Client: The site on the PID domain of human C-Jun-amino-terminal kinase-interacting protein 1 combines an exposed strand edge, aromatic side chains and scattered charges. How can a 93-residue minibinder satisfy such mixed chemistry?

The target: SDWVDQFRVKFLGSVQVPYHKGNDVLCAAMQKIATTRRLTVHFNPPSSCVLEISVRGVKIGVKADDSQEAKGNKCSHFFQLKNISFCGYHPKNNKYFGFITKHPADHRFACHVFVSEDSTKALAESVGRAFQQFYKQFVE

The starting binder: QPEPEDHDPPGAPSIQGVLKDLARELKREMNRAGGEERERLRREYKRALRAMIDLLREPIRDIEAQGRNDEETRRHLAYLRRELAEAEAELRQ

The predicted pose of the binder on its target:
């Protein structure tokens, strides 16, 4: 089917991680970003964005401020589903969400971390459904 | 019981876990079917196994290329290599 789910979140950052999956990997990435942001919060406010989930992948529509609105696609990033290995939310605070992608230029992975005003359980479930549908279509 | 876990924790989906669940379901359906339906499901099952093998081989190579030799890295590689060997053995059946 041809569905798209959307979730309003704030992008906190991305960090290189050594493994492609695991709650420990996700939690470590979230901690690194939280530590870094505490040191620089007044210089690096989080960006509001919309995550769009579908069988094609995850699109990050990052909203530009008014002084940057002239660039049509600078606030958009797209990750093909085949390049997303894992996602999840922090077990102690389900408002924190992340997903892990393959980094094409080195042998490390990247974890992209977000926070929401609401639980991100539905967001994680949407990515799970996208994985399920993508691979069911692949093997049929 | 291996470490890391055999399956994804709730609310933490992975491509590897999804393919493993799909392969298990296809095997169950294949075992209940006969004739042409069984052969179709067998082909789908083998495609799921091949996809899983490819998805396991890439991160193994990437993690090996990092050159780390600590206990955590060895545990991750051991887990992935076991999963790969299981899928390869199943594909040959």
């Amino acid at each position: 089917s041809d569905w798209v789910d959307q979730f309003r979140v704030k992008f906190l950052g991305s960090v290189q991680v050594p493994y492609h999956k695991g709650n420990d990997v996700l939690c470590a990435a979230m901690q690194k970003i939280a530590t870094t942001r505490r040191l620089t919060v007044h210089f690096n406010p989080p960006s509001s964005c919309v995550l769009e989930i579908s069988v094609r992948g995850v699109k990050i529509g990052v909203k530009a401020d008014d002084s940057q609105e002239a660039k049509g696609n600078k606030c958009s990033h797209f990750f093909q589903l085949k390049n997303i290995s894992f996602c999840g939310y922090h077990p102690k605070n389900n408002k924190y969400f992340g997903f892990i992608t393959k980094h094409p230029a080195d042998h490390r992975f990247a974890c992209h971390v977000f926070v929401s005003e609401d639980s991100t359980k539905a967001l994680a479930e949407s990515v799970g459904r996208a994985f399920q549908q993508f691979y069911k279509q692949f093997v049929e | 019981q291996p470490e890391p876990e055999d399956h994804d924790p709730p609310g933490a989906p992975s491509i590897q876990g999804v393919l493993k669940d799909l392969a298990r379901e296809l095997k169950r359906e294949m075992n209940r079917a006969g004739g042409e339906e069984r052969e179709r499901l067998r082909r789908e099952y083998k495609r799921a196994l091949r996809a899983m093998i490819d998805l396991l081989r890439e991160p193994i190579r990437d993690i090996e290329a990092q050159g780390r030799n600590d206990e955590e890295t060895r545990r991750h590689l051991a887990y992935l290599r076991r999963e790969l060997a299981e899928a390869e053995a199943e594909l040959r059946q």

Consultant: It pairs a short strand with that edge and sets three helices against the surrounding surface. All structures and binding changes here are computed, with no confirmation by measurement. Each mutant is made from the reference, the best design so far, and compared with it.

Client: Is it true that E44V with R68F would leave binding unaffected?

Consultant: Yes, predicted binding is essentially unaffected, so the reference stays. In the binder's second helix, Val44 keeps the glutamate's contact with target Val139 but loses Glu140. Loop residue 68 only grazes the target, at Pro18 and Tyr19 before and Arg108 after.

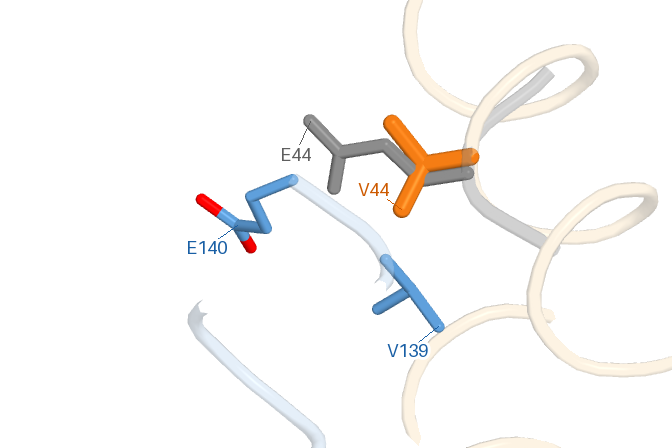
E44V beside target Val139 and Glu140, with the old side chain gray, the new one orange and target residues blue. These views use one predicted model apiece and draw its polar contacts as dashes; the text follows the consensus of the predictions, so the two can differ.

Client: Would swapping the reference for the D8E mutant improve our hit?

Consultant: No, it is predicted to be a lateral change, and is not kept. Binder loop residue Asp8 forms a salt bridge with target Lys21, whereas the longer glutamate merely brushes target Phe86. Nearby loop residues pick up contacts, which may compensate.

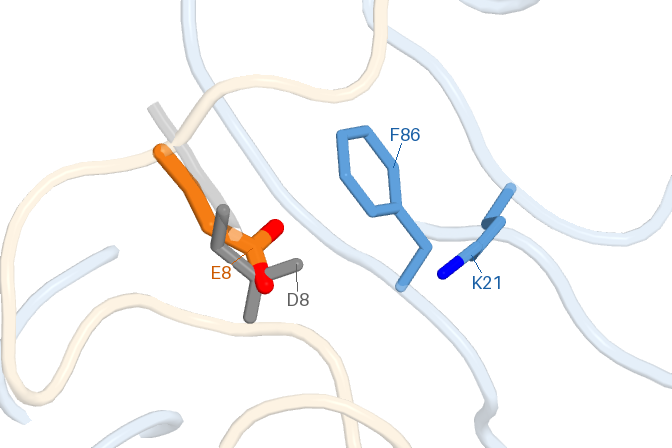
D8E with target Lys21 and Phe86.

Client: Assuming the mutant with V18H and Q66I were built, would it beat the reference?

Consultant: Probably not; it is predicted to fall far short, and is dropped. Val18, in the binder's first helix, rests against target Phe131 and Gln132, while Gln66, in its second, hydrogen-bonds to the backbone of target Pro18 and His107. The mutant cannot be placed reliably, so its contacts are unknown. A larger, polar histidine may fit poorly against Phe131, but this pair cannot separate the replacements.

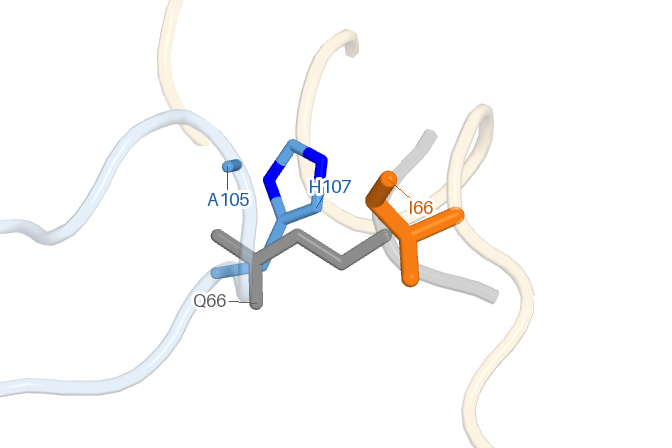
Q66I near target Ala105 and His107, with the old binder laid onto the new pose.

Client: Label the P13Y mutant as gain, loss or neutral for binding.

Consultant: A predicted gain, and it becomes the reference. In the binder's strand, Tyr13 retains proline's backbone hydrogen bond with target Cys87 and its packing against Cys87, Ala124, Gly128 and Phe131, then reaches Glu125 too. Binder Gly11 also gains a backbone bond with target Tyr89. Plausibly the ring covers more of the target helix, while removing proline eases strand pairing.

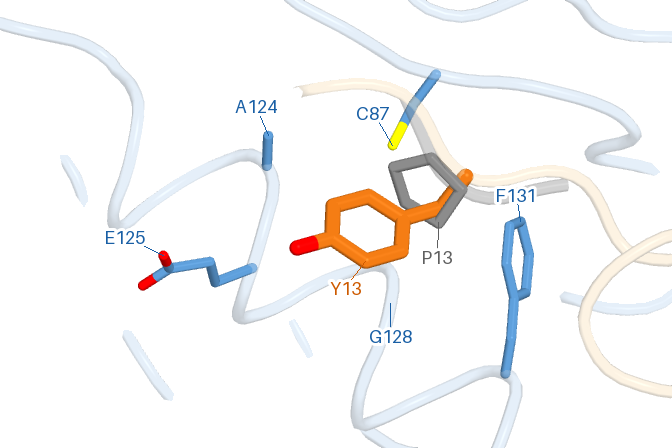
P13Y with target Cys87, Ala124, Glu125, Gly128 and Phe131.

Client: I only have budget for mutants that improve binding. Does E44K qualify?

Consultant: It doesn't; predicted binding is flat, and the reference stands. Binder Glu44 lies near the like-charged target Glu140, and lysine turns that into a salt bridge. Water may screen these charges enough to make the benefit small.

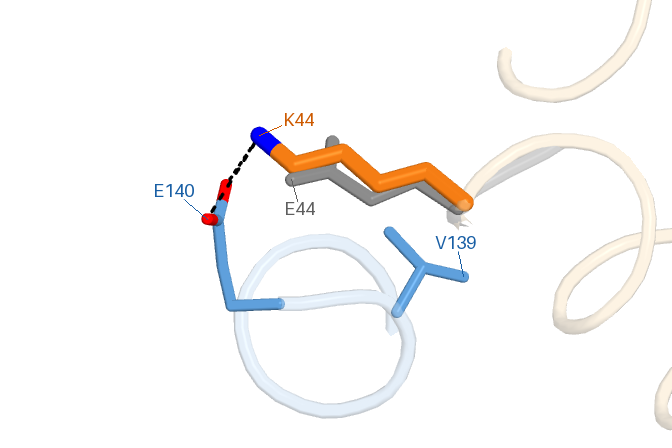
E44K beside target Val139 and Glu140.

Client: What would you expect Q66P to do to binding strength, if anything?

Consultant: Probably nothing, by the prediction, so Gln66 stays. Proline gives up the bonds to the backbone of target Pro18 and His107 and finds no lasting contact, suggesting those bonds are dispensable.

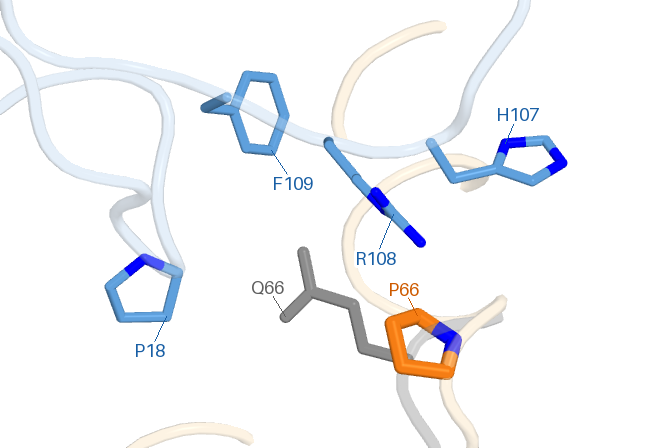
Q66P with target Pro18, His107, Arg108 and Phe109.

Client: Is it true that D62Q would leave binding unchanged?

Consultant: Yes, essentially unchanged as modelled, and it is set aside. Asp62, in the binder's second helix, hydrogen-bonds to target His107. Glutamine bonds to the backbone of target Asp106 instead and still touches Phe109, apparently an even trade.

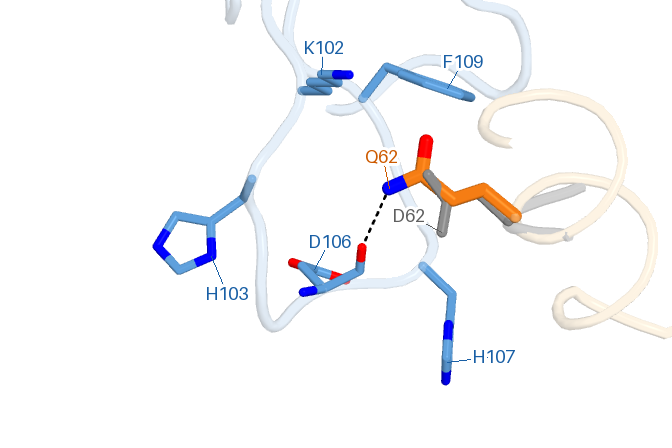
D62Q among target Lys102, His103, Asp106, His107 and Phe109.

Client: Would trading the reference for the mutant with E44K and H76F improve our hit?

Consultant: Yes, a slight predicted improvement, and both replacements enter the reference. Binder Lys44 again bridges to target Glu140. In the binder's third helix, His76 touches only target Tyr19, whereas Phe76 also lies against His20 and Lys21. Since E44K alone is neutral, the more hydrophobic ring may supply the gain, though it could need the lysine alongside.

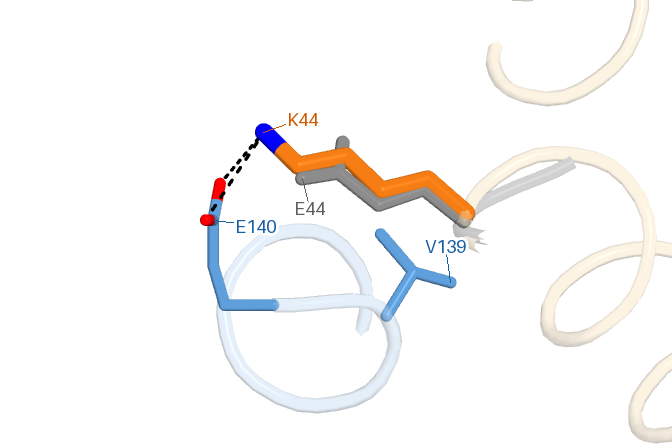
E44K with target Val139 and Glu140.

Client: If the P9Y mutant were built, would it outdo the reference?

Consultant: Probably not; they are computed to be even, so Pro9 stays. Tyrosine in this binder loop keeps the contact with target Asn23 and adds Pro91. However, binder Gly11 loses its backbone bond with target Tyr89, perhaps offsetting the extra packing.

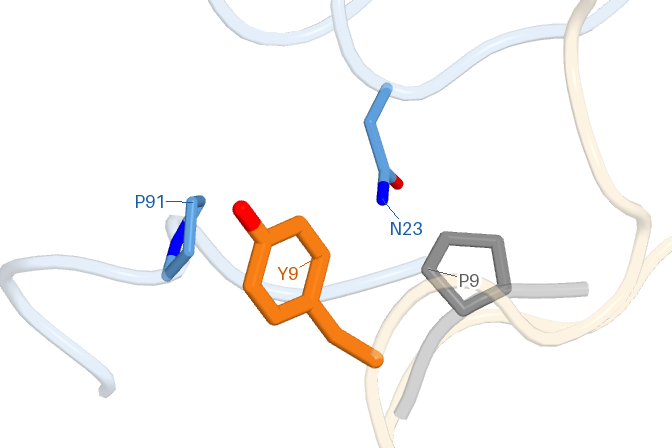
P9Y beside target Asn23 and Pro91.

Client: Is Y79E a gain, a loss or neutral?

Consultant: Neutral in the prediction, and not carried forward. Tyr79, in the binder's third helix, hydrogen-bonds to target Lys21. Glutamate holds no stable contact despite its complementary charge, so the original bond seems to contribute little.

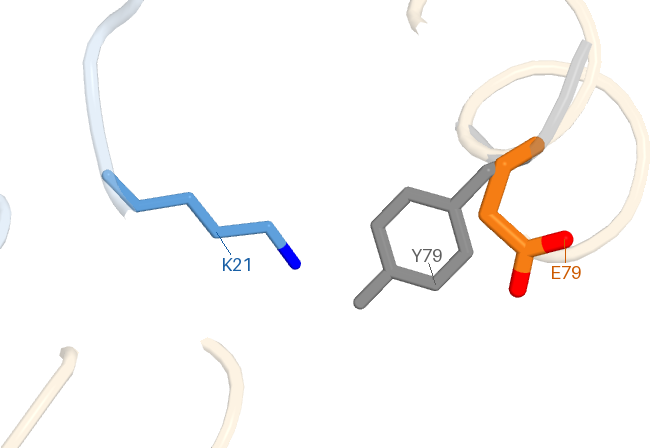
Y79E with target Lys21.

Client: Does I15Q earn a place in a budget reserved for better binders?

Consultant: It does; predicted binding goes up, making this the reference. Ile15, in the binder's first helix, lies against target Ile84, Ser85, Phe131 and Tyr135. Glutamine keeps the aromatic contacts and the backbone bond with Ser85, while adding hydrogen bonds to target Tyr135 and the backbone of Leu81 and Ile84. Its amide likely satisfies polar groups that a hydrocarbon cannot.

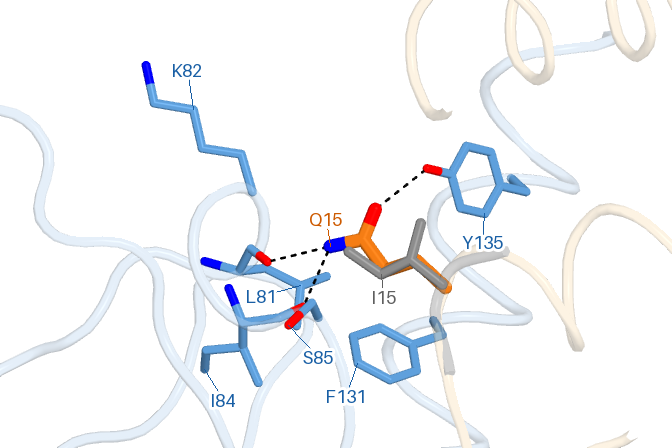
I15Q among target Leu81, Lys82, Ile84, Ser85, Phe131 and Tyr135.

Client: What effect, if any, would you expect from Y79W?

Consultant: I expect none on binding, so Tyr79 remains. Tryptophan exchanges the hydrogen bond to target Lys21 for packing against it. With glutamate also tolerated, this binder position looks undemanding.

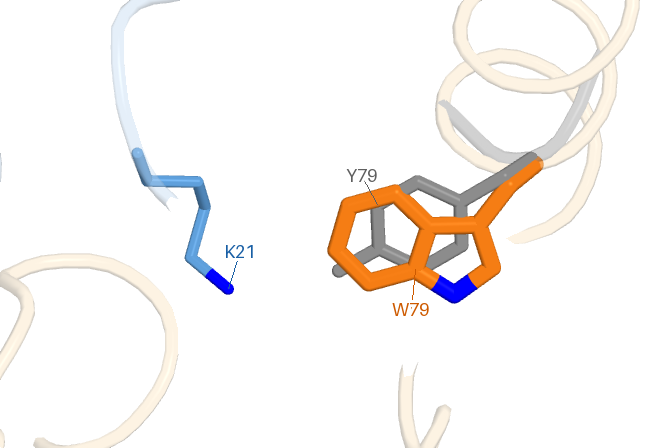
Y79W beside target Lys21.

Client: Is it true that P59H with Q66I would leave binding unaffected?

Consultant: Yes, as predicted it is essentially unaffected, and neither is kept. In the binder's second helix, His59 preserves proline's contact with target His20 and adds a hydrogen bond. Binder Ile66 trades the bond to the backbone of target His107 for packing against His107 and Phe109. Its tolerance here points toward V18H as the earlier problem, although the backgrounds differ.

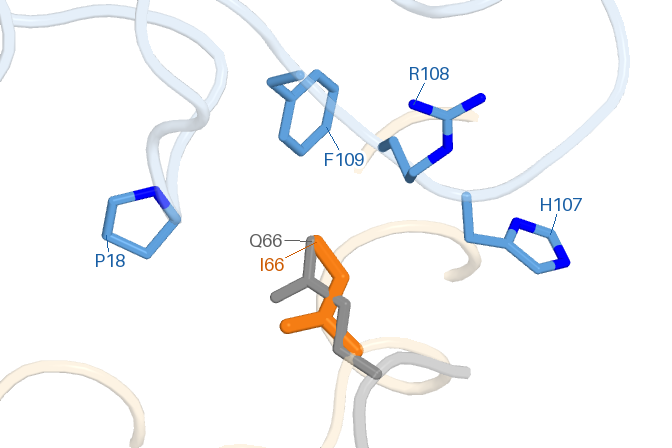
Q66I with target Pro18, His107, Arg108 and Phe109.

Client: Would switching to the mutant with D8V and R47N improve our hit?

Consultant: No, it is modelled as a sideways move, and the reference holds. Binder residue 8 skims target Phe86 either way. In the binder's second helix, Asn47 touches target Val139 and bonds to its backbone just as arginine does, so the positive charge appears unnecessary.

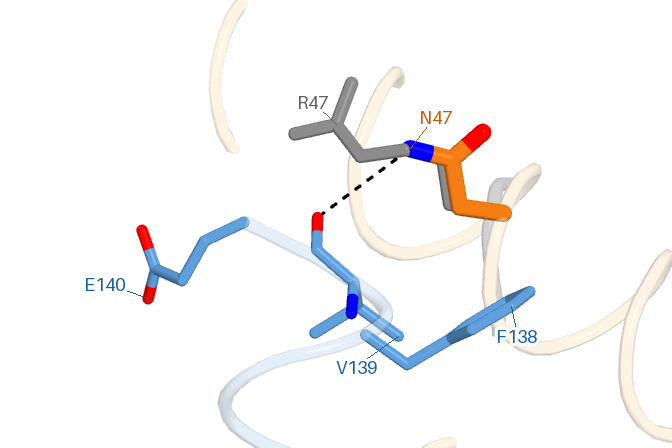
R47N beside target Phe138, Val139 and Glu140.

Client: Assuming the mutant with A12F and E72I were built, would it beat the reference?

Consultant: Probably not; they are predicted to tie, and neither replacement is adopted. In the binder's strand, Phe12 extends alanine's contact with target Phe86 to Asn23, Leu26 and Gly88, while binder Pro9 loses Asn23. Ile72, in the binder's third helix, touches target Tyr19 as glutamate does. The contacts do not clearly explain why the added packing brings nothing.

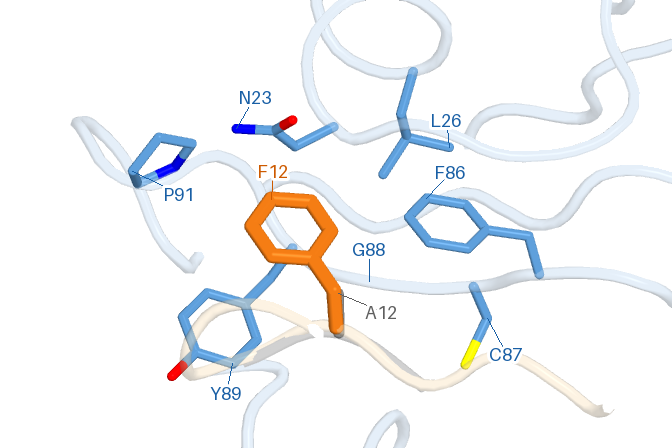
A12F with target residues including Asn23, Leu26, Phe86 and Gly88.

Client: Which design is best overall?

Consultant: The one carrying P13Y, I15Q, E44K and H76F, predicted to bind far better than the start, with a confidently modelled interface.

Its sequence: QPEPEDHDPPGAYSQQGVLKDLARELKREMNRAGGEERERLRRKYKRALRAMIDLLREPIRDIEAQGRNDEETRRFLAYLRRELAEAEAELRQ

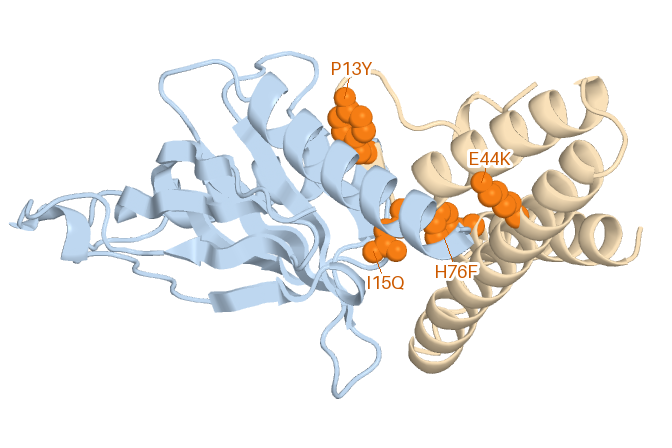
The final complex, with the target pale blue, the binder pale orange and side chains that differ from the start as orange spheres.

Client: What does this target want from a binder?

Consultant: The predictions favor backbone pairing with target Ser85, Cys87 and Tyr89, supported by side chains matched to their surroundings. The clearest preferences are tyrosine at binder position 13, lying along the target helix from Ala124 to Phe131, and glutamine at 15, offering an amide to the target's backbone and Tyr135. Binder Val18, Leu19 and Leu22 provide hydrophobic cover over target Phe131 and Tyr135.

More weakly, they favor phenylalanine at binder position 76, against target Tyr19 through Lys21, combined with lysine at 44, facing target Glu140. Binder positions 8, 9, 62, 66 and 79 accept other chemistry without predicted benefit, so an extra contact is not in itself a reason to keep a replacement. The main thing to avoid is V18H with Q66I and, by inference, a bulky polar side chain where binder Val18 meets target Phe131.